# Recognition of a peptidase C39-like domain by a helical minibinder

The binder covers a patch of helices and loops on a peptidase C39-like domain-containing protein from Chloroflexota. Acidic side chains are plentiful on this surface, interspersed with leucine, methionine and alanine.

Target sequence: MPRHLLVPYYRQNKPGYCLAACAQMVLAYSGTFRNQEELAVQLGVQPYLGAPARNIHRLAESTNQVITESGALETLGEWLNNDVPVIAFVQAGELPYWRGQQLQHAVVIVGIDQETVWILDPDTGLEPVSVGLDDFMLAWSELDNLCAIIT

Starting binder, 70 residues: MEARLREVLDRILERRPFAESAYTSVAELAKIRYKERGLSFEEAKSIIEDLFKKYGLKKLEEVLDYVERN

In silico complex, binder last:
Amino acid sequence: MPRHLLVPYYRQNKPGYCLAACAQMVLAYSGTFRNQEELAVQLGVQPYLGAPARNIHRLAESTNQVITESGALETLGEWLNNDVPVIAFVQAGELPYWRGQQLQHAVVIVGIDQETVWILDPDTGLEPVSVGLDDFMLAWSELDNLCAIIT
Amino acid sequence: MEARLREVLDRILERRPFAESAYTSVAELAKIRYKERGLSFEEAKSIIEDLFKKYGLKKLEEVLDYVERN
């Protein structure tokens, strides 16, 4: 079985909270436990509308960094091999279990191989979800391969 | 395998044909599928050539070099 990071799962509190939930999950993995509503306020989340991906930088503190980039599969693998989960920004409609419903969405990548990407999707309430690499690449490319790291 | 790869790469390029991230995704995915013995290099090259011509793209040689490399 492919190895993946054991990131704590948190479902989004409301529609539009996917970024806040993803931040909550990756922060918890690193030992920082924050309330999702507090994160949503800091990120400027508007219920049902969400927040721009760039607002993830509002979580930067003097003791941590927030990095965003247009990534590559190799880069995702490198982060995961170093035990760093990655927030990916995707068009949810390309993920099969979304059944074509279009939404600019955030998920946490916890594992990847040449066929499969394992993600925590804050919308589903189910963890982890496996997605075919081709489908993930379609979803991710629609948002310019944008990903975020909170270290 | 060849038809599926062409379809996926076409959809990636259709959305952002001039974005650096699209070139990266095309090169990486094509390399993975070629290396898995599903396609010969010539088959992967043909797909990439067709798509770059379709969208009027540059960097063909750079992408093909990446796909061929170990």

All structures and binding effects described here are computed predictions, not experimental measurements. Each trial makes substitutions in the best design so far, called the reference.

## The connecting loop and the middle of helix 2

In trial 1, the R16H variant is predicted to bind about as well as the reference, which stays unchanged. Arg16, in the loop between the binder's first two helices, forms a salt bridge with target Asp144. Histidine instead rests against Glu142 and hydrogen-bonds to its backbone, apparently an even exchange.

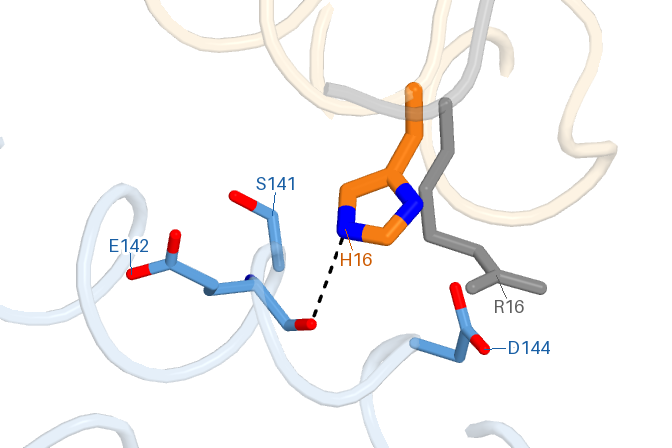
R16H near target Ser141, Glu142 and Asp144, with the old side chain gray, the new one orange and target residues blue. Each close-up shows one of several predicted models, with close polar atoms joined by dashes; a bond that most other predictions lack is treated as absent in the text.

Trial 2 introduces L29M, a stronger binder by prediction. On binder helix 2, Leu29 only grazes target Leu133 and Asp134, whereas methionine packs against both and reaches Met137. Its longer, flexible chain probably fills this largely nonpolar site better. The variant becomes the reference.

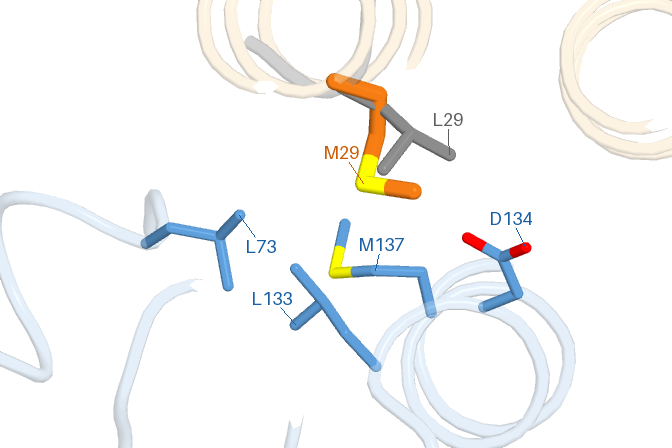
L29M beside target Leu73, Leu133, Asp134 and Met137.

With S25D in trial 3, predicted affinity is far lower. Aspartate keeps the serine's hydrogen bond to target Asn145, adds one to the Leu73 backbone and packs on Ala72 and Met137. These gains may be outweighed by the cost of pressing a negative charge against nonpolar groups on an acidic target.

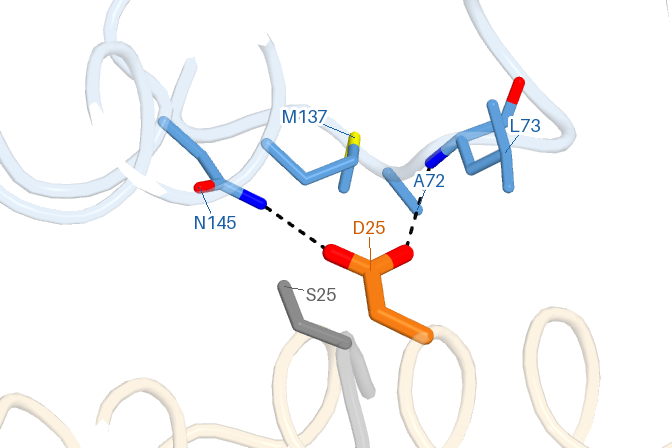
S25D among target Ala72, Leu73, Met137 and Asn145.

Trial 4 makes E28D and I32V together, and modelled binding declines sharply. Binder Glu28 hydrogen-bonds to the backbone of target Leu73 and Glu74, but the shorter aspartate reaches only that of Leu73. Valine, like Ile32, packs on target Gln114. The lost hydrogen bond is a plausible cause, although this trial cannot separate the substitutions.

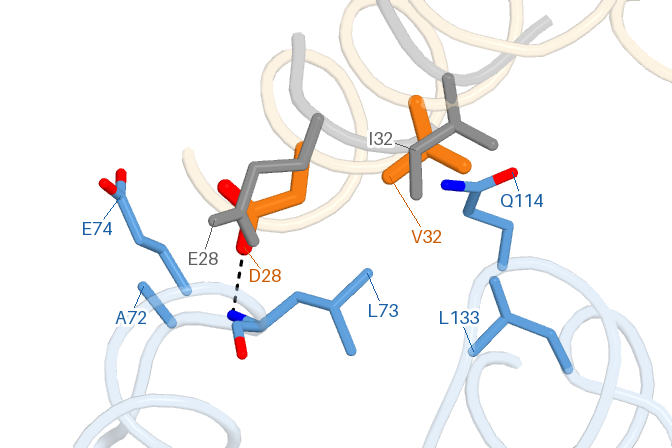
E28D and I32V with target Ala72, Leu73, Glu74, Gln114 and Leu133.

## Contacts around target Glu142, Met137 and Ala72

The R15K and S25N variant of trial 5 looks like a better binder in the prediction. On binder helix 1, Lys15 preserves the arginine's packing and salt bridge with target Glu142. Asn25 keeps the hydrogen bond to Asn145 and adds packing on Met137 without introducing charge. That contact may help, but neither substitution is tested alone. Both are carried forward.

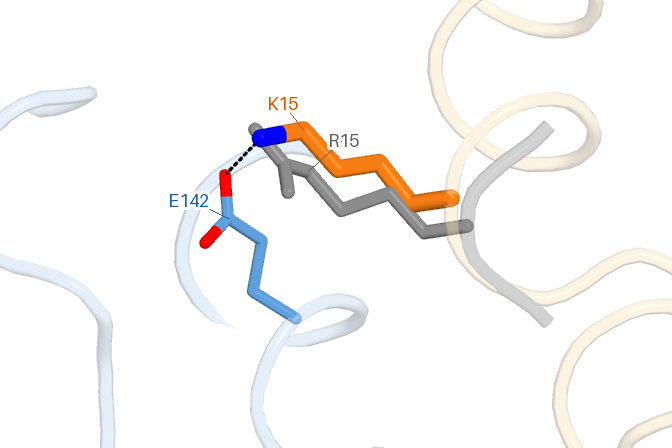
R15K beside target Glu142.

In trial 6, N25D is predicted to be a much weaker binder. Aspartate retains the contacts with target Met137 and Asn145 and again reaches Ala72 and the Leu73 backbone. Since asparagine and aspartate are nearly the same size, charge is the likely objection.

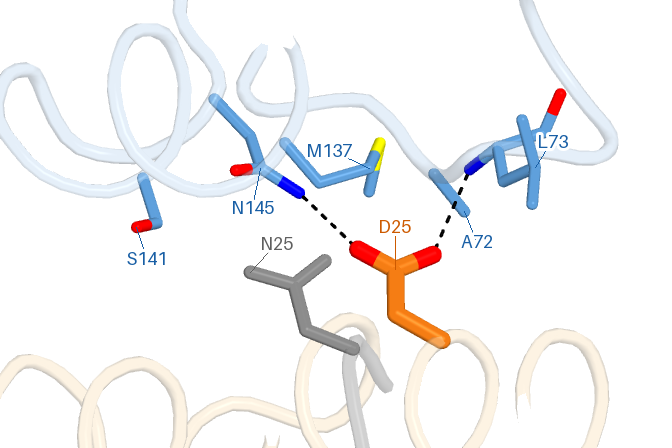
N25D among target Ala72, Leu73, Met137, Ser141 and Asn145.

For T24L in trial 7, computed affinity is similar, and the reference keeps threonine. Binder Thr24 packs on target Ala72, while leucine merely brushes Gly71. The contact with Ala72 therefore seems to contribute little.

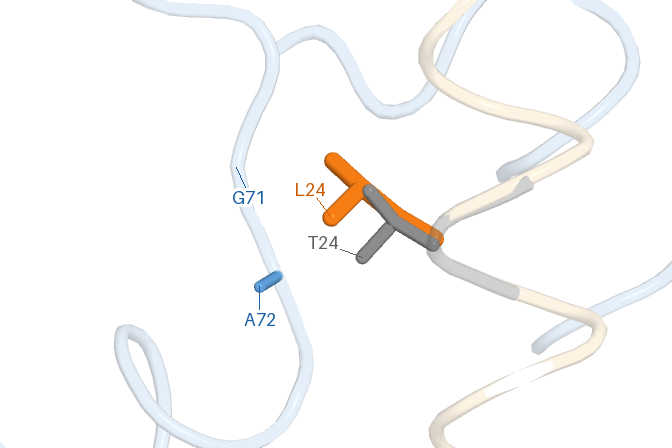
T24L beside target Gly71 and Ala72.

## Helix 2 and the target's exposed backbone

Trial 8 makes E28I, with a large decline in predicted binding. Isoleucine still packs on target Leu73 but loses Ala72 and cannot form the glutamate's backbone hydrogen bonds. Removing the like-charge encounter with Glu74 evidently does not compensate, nor does a new hydrogen bond from binder Tyr66 to that residue.

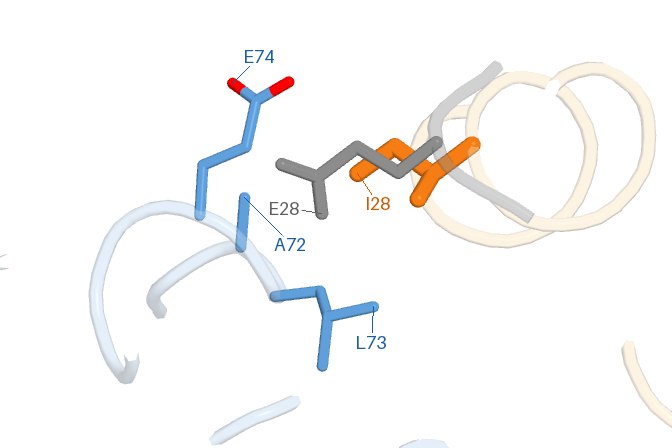
E28I facing target Ala72, Leu73 and Glu74.

The S21N variant of trial 9 looks far worse in the modelling. Ser21, early in binder helix 2, sits against target Asp144 and Asn145. Asparagine adds hydrogen bonds to Ser70 and the backbone of Gly71 and Asp144, but binder Thr24 and Arg37 lose packing. The larger side chain may disturb how the helix seats.

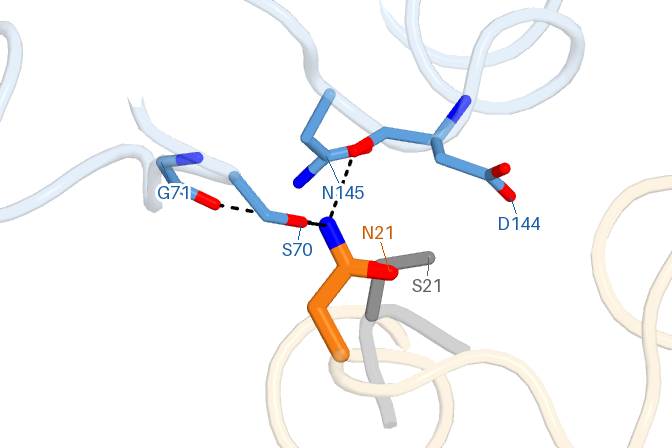
S21N among target Ser70, Gly71, Asp144 and Asn145.

Trial 10 tests E28D alone, and it is a much weaker binder by prediction. Here aspartate keeps only the packing on target Leu73, with no backbone hydrogen bonds. This substitution could by itself explain trial 4, leaving I32V unresolved. Together with the isoleucine result, it suggests that position 28 needs both length and a hydrogen-bond acceptor.

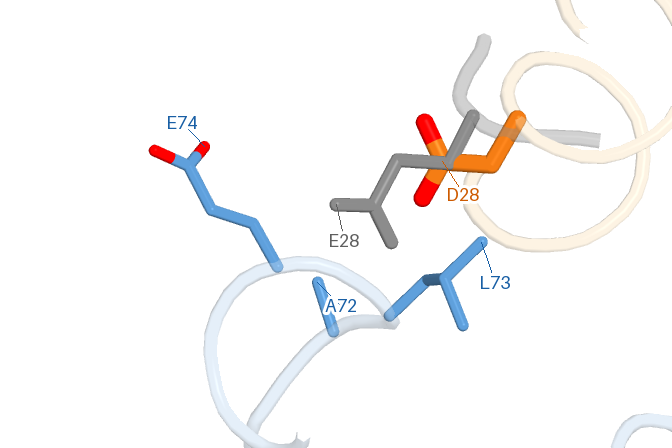
E28D facing target Ala72, Leu73 and Glu74.

With S21Y in trial 11, expected affinity is far lower. Tyrosine packs on target Asp144 and Asn145 and hydrogen-bonds to Asp144, while binder Arg16 loses its packing there. Crowding is possible, but the contacts alone do not explain so large a drop.

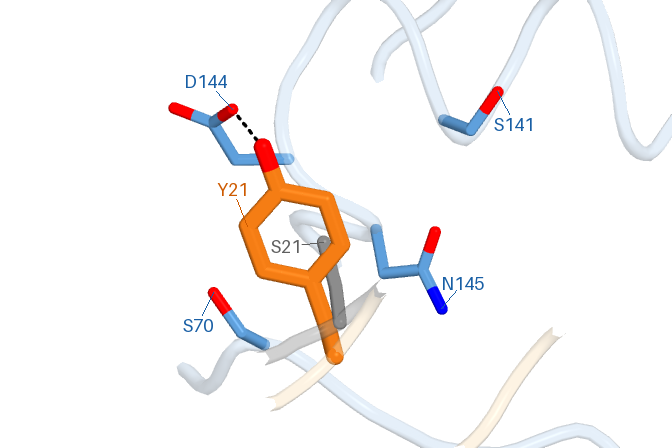
S21Y among target Ser70, Ser141, Asp144 and Asn145.

Trial 12 makes I32E, and computed binding falls steeply. Glutamate packs on target Gln114 as isoleucine does, although binder Arg37 loses its packing on that residue. A carboxylate is probably ill suited to a position near the nonpolar Leu73 and Leu133.

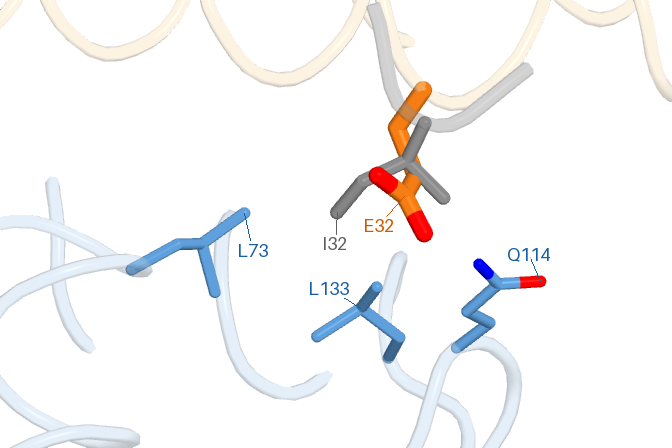
I32E with target Leu73, Gln114 and Leu133.

In trial 13, the S21R and R33K variant is predicted to bind far worse. Arg21 gives up target Asp144 for Ser70 while staying against Asn145. Lys33 preserves the arginine's salt bridge with Asp134. Neither substitution is isolated, but the result fits the earlier response to enlarging Ser21.

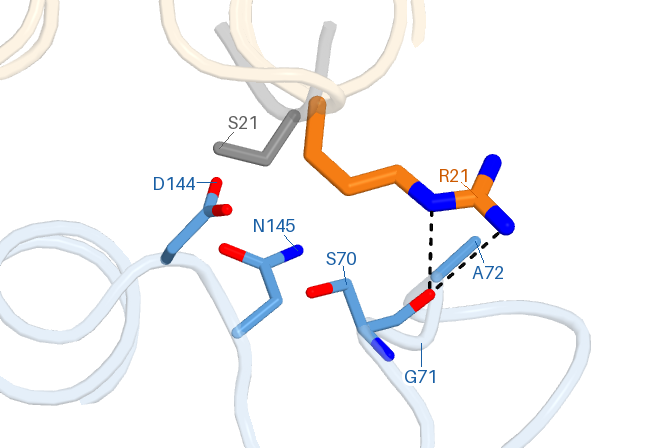
S21R among target Ser70, Gly71, Ala72, Asp144 and Asn145.

## The binder's arginines and the acidic surface

R37T, in trial 14, is a much weaker binder in the calculation. On binder helix 2, Arg37 packs on target Gln114 and Glu115, hydrogen-bonding to the backbone of the former and forming a salt bridge with the latter. Threonine makes no lasting contact, presumably because it is short and uncharged. Binder Val8 and Ile12 also lose packing.

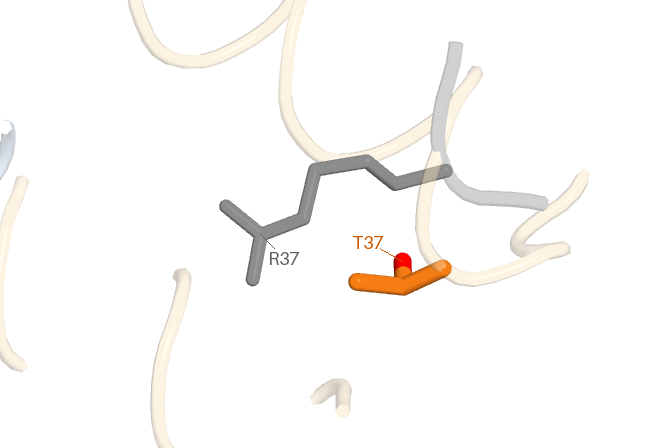
R37T, with the old binder laid onto the new pose and no target residue close enough to be drawn.

For R11D in trial 15, predicted affinity is far lower. Arg11, on binder helix 1, pairs with target Glu94 and lies against Leu138. Aspartate loses the salt bridge and scarcely meets the leucine. The reversed charge and the lost packing probably both matter.

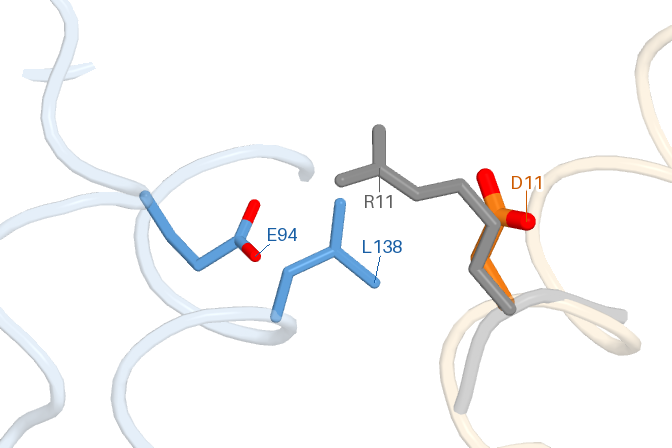
R11D near target Glu94 and Leu138.

Trial 16 makes R4F, and modelled binding declines, though less steeply. Binder Arg4 forms salt bridges with target Asp134 and Asp135, whereas phenylalanine finds no stable partner. Val8, Ile12 and Glu36 of the binder lose packing too. A nonpolar ring seems to offer these carboxylates little.

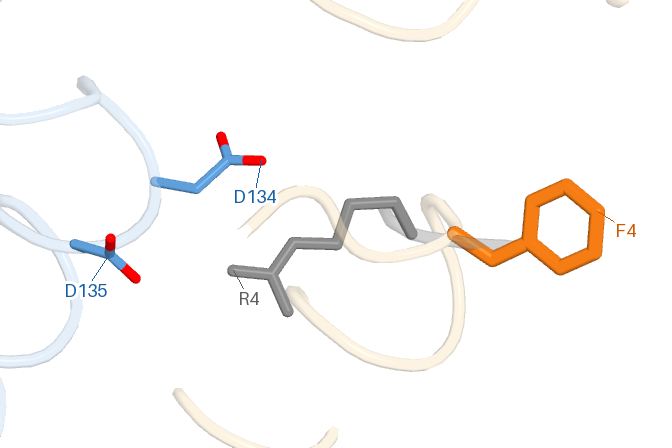
R4F near target Asp134 and Asp135.

The R33Y variant of trial 17 is predicted to bind better. Tyrosine replaces the salt bridge to target Asp134 with a hydrogen bond and packing. Binder Arg37 now pairs with Asp134, and Met29 gains packing on Leu133, although Ile32 and Arg37 no longer pack on Gln114. The benefit may come from adding ring contact while a neighbor supplies the charge. This variant becomes the reference.

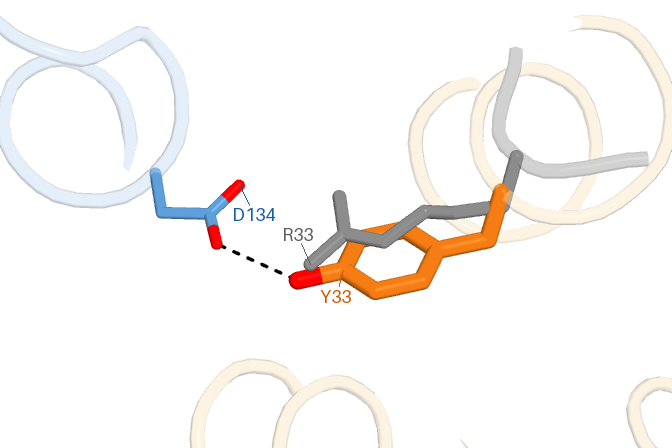
R33Y beside target Asp134.

Trial 18 combines V8L and R16Y, for a computed affinity similar to that of the reference, which is retained. Leu8 packs on target Asp134 and Leu138 as valine does. Tyr16 keeps the arginine's contact with Glu142 but not with Asp144. Binder Arg4 also loses its salt bridges, so these may not be essential in every setting, or the pair may conceal offsetting effects.

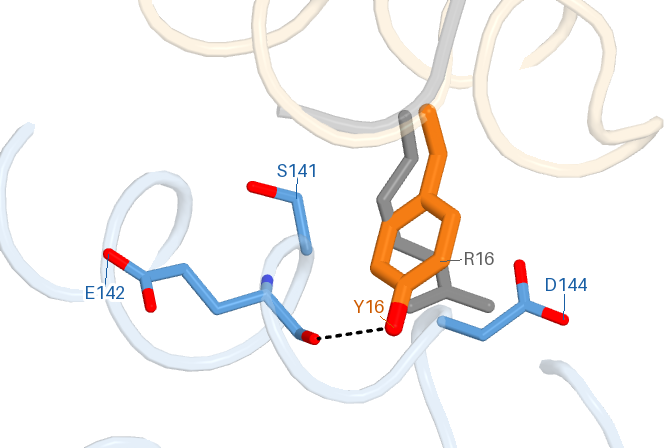
R16Y near target Ser141, Glu142 and Asp144.

## The interface as a whole

The best design carries R15K, S25N, L29M and R33Y. It is predicted to bind far better than the starting design, and its interface is modelled with confidence.

Its sequence: MEARLREVLDRILEKRPFAESAYTNVAEMAKIYYKERGLSFEEAKSIIEDLFKKYGLKKLEEVLDYVERN

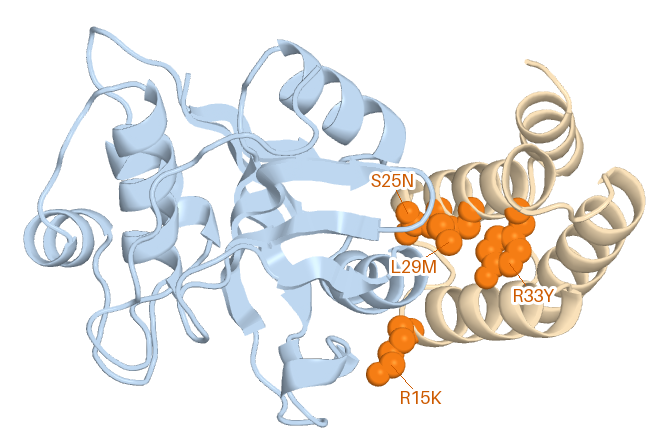
The final complex, with the target pale blue, the binder pale orange and side chains that differ from the start shown as orange spheres.

The predictions favor a binder whose helix 2 fits closely against the target: a small serine at position 21, a neutral polar residue at 25, and a glutamate at 28 long enough to reach the backbone of target Leu73 and Glu74. They also favor methionine at 29 against target Leu133 and Met137, isoleucine over glutamate at 32, and tyrosine at 33 against Asp134.

Around these contacts, long basic side chains suit the target's acids, especially binder Arg11 and Arg37, and to a lesser degree Arg4. Lys15 maintains the pairing with target Glu142, while binder positions 16 and 24 appear tolerant. The predictions disfavor new negative charge at 11, 25 or 32, larger residues at 21, shorter or nonpolar residues at 28, and removal of the arginines at 4 or 37, even when a substitution brings extra contacts.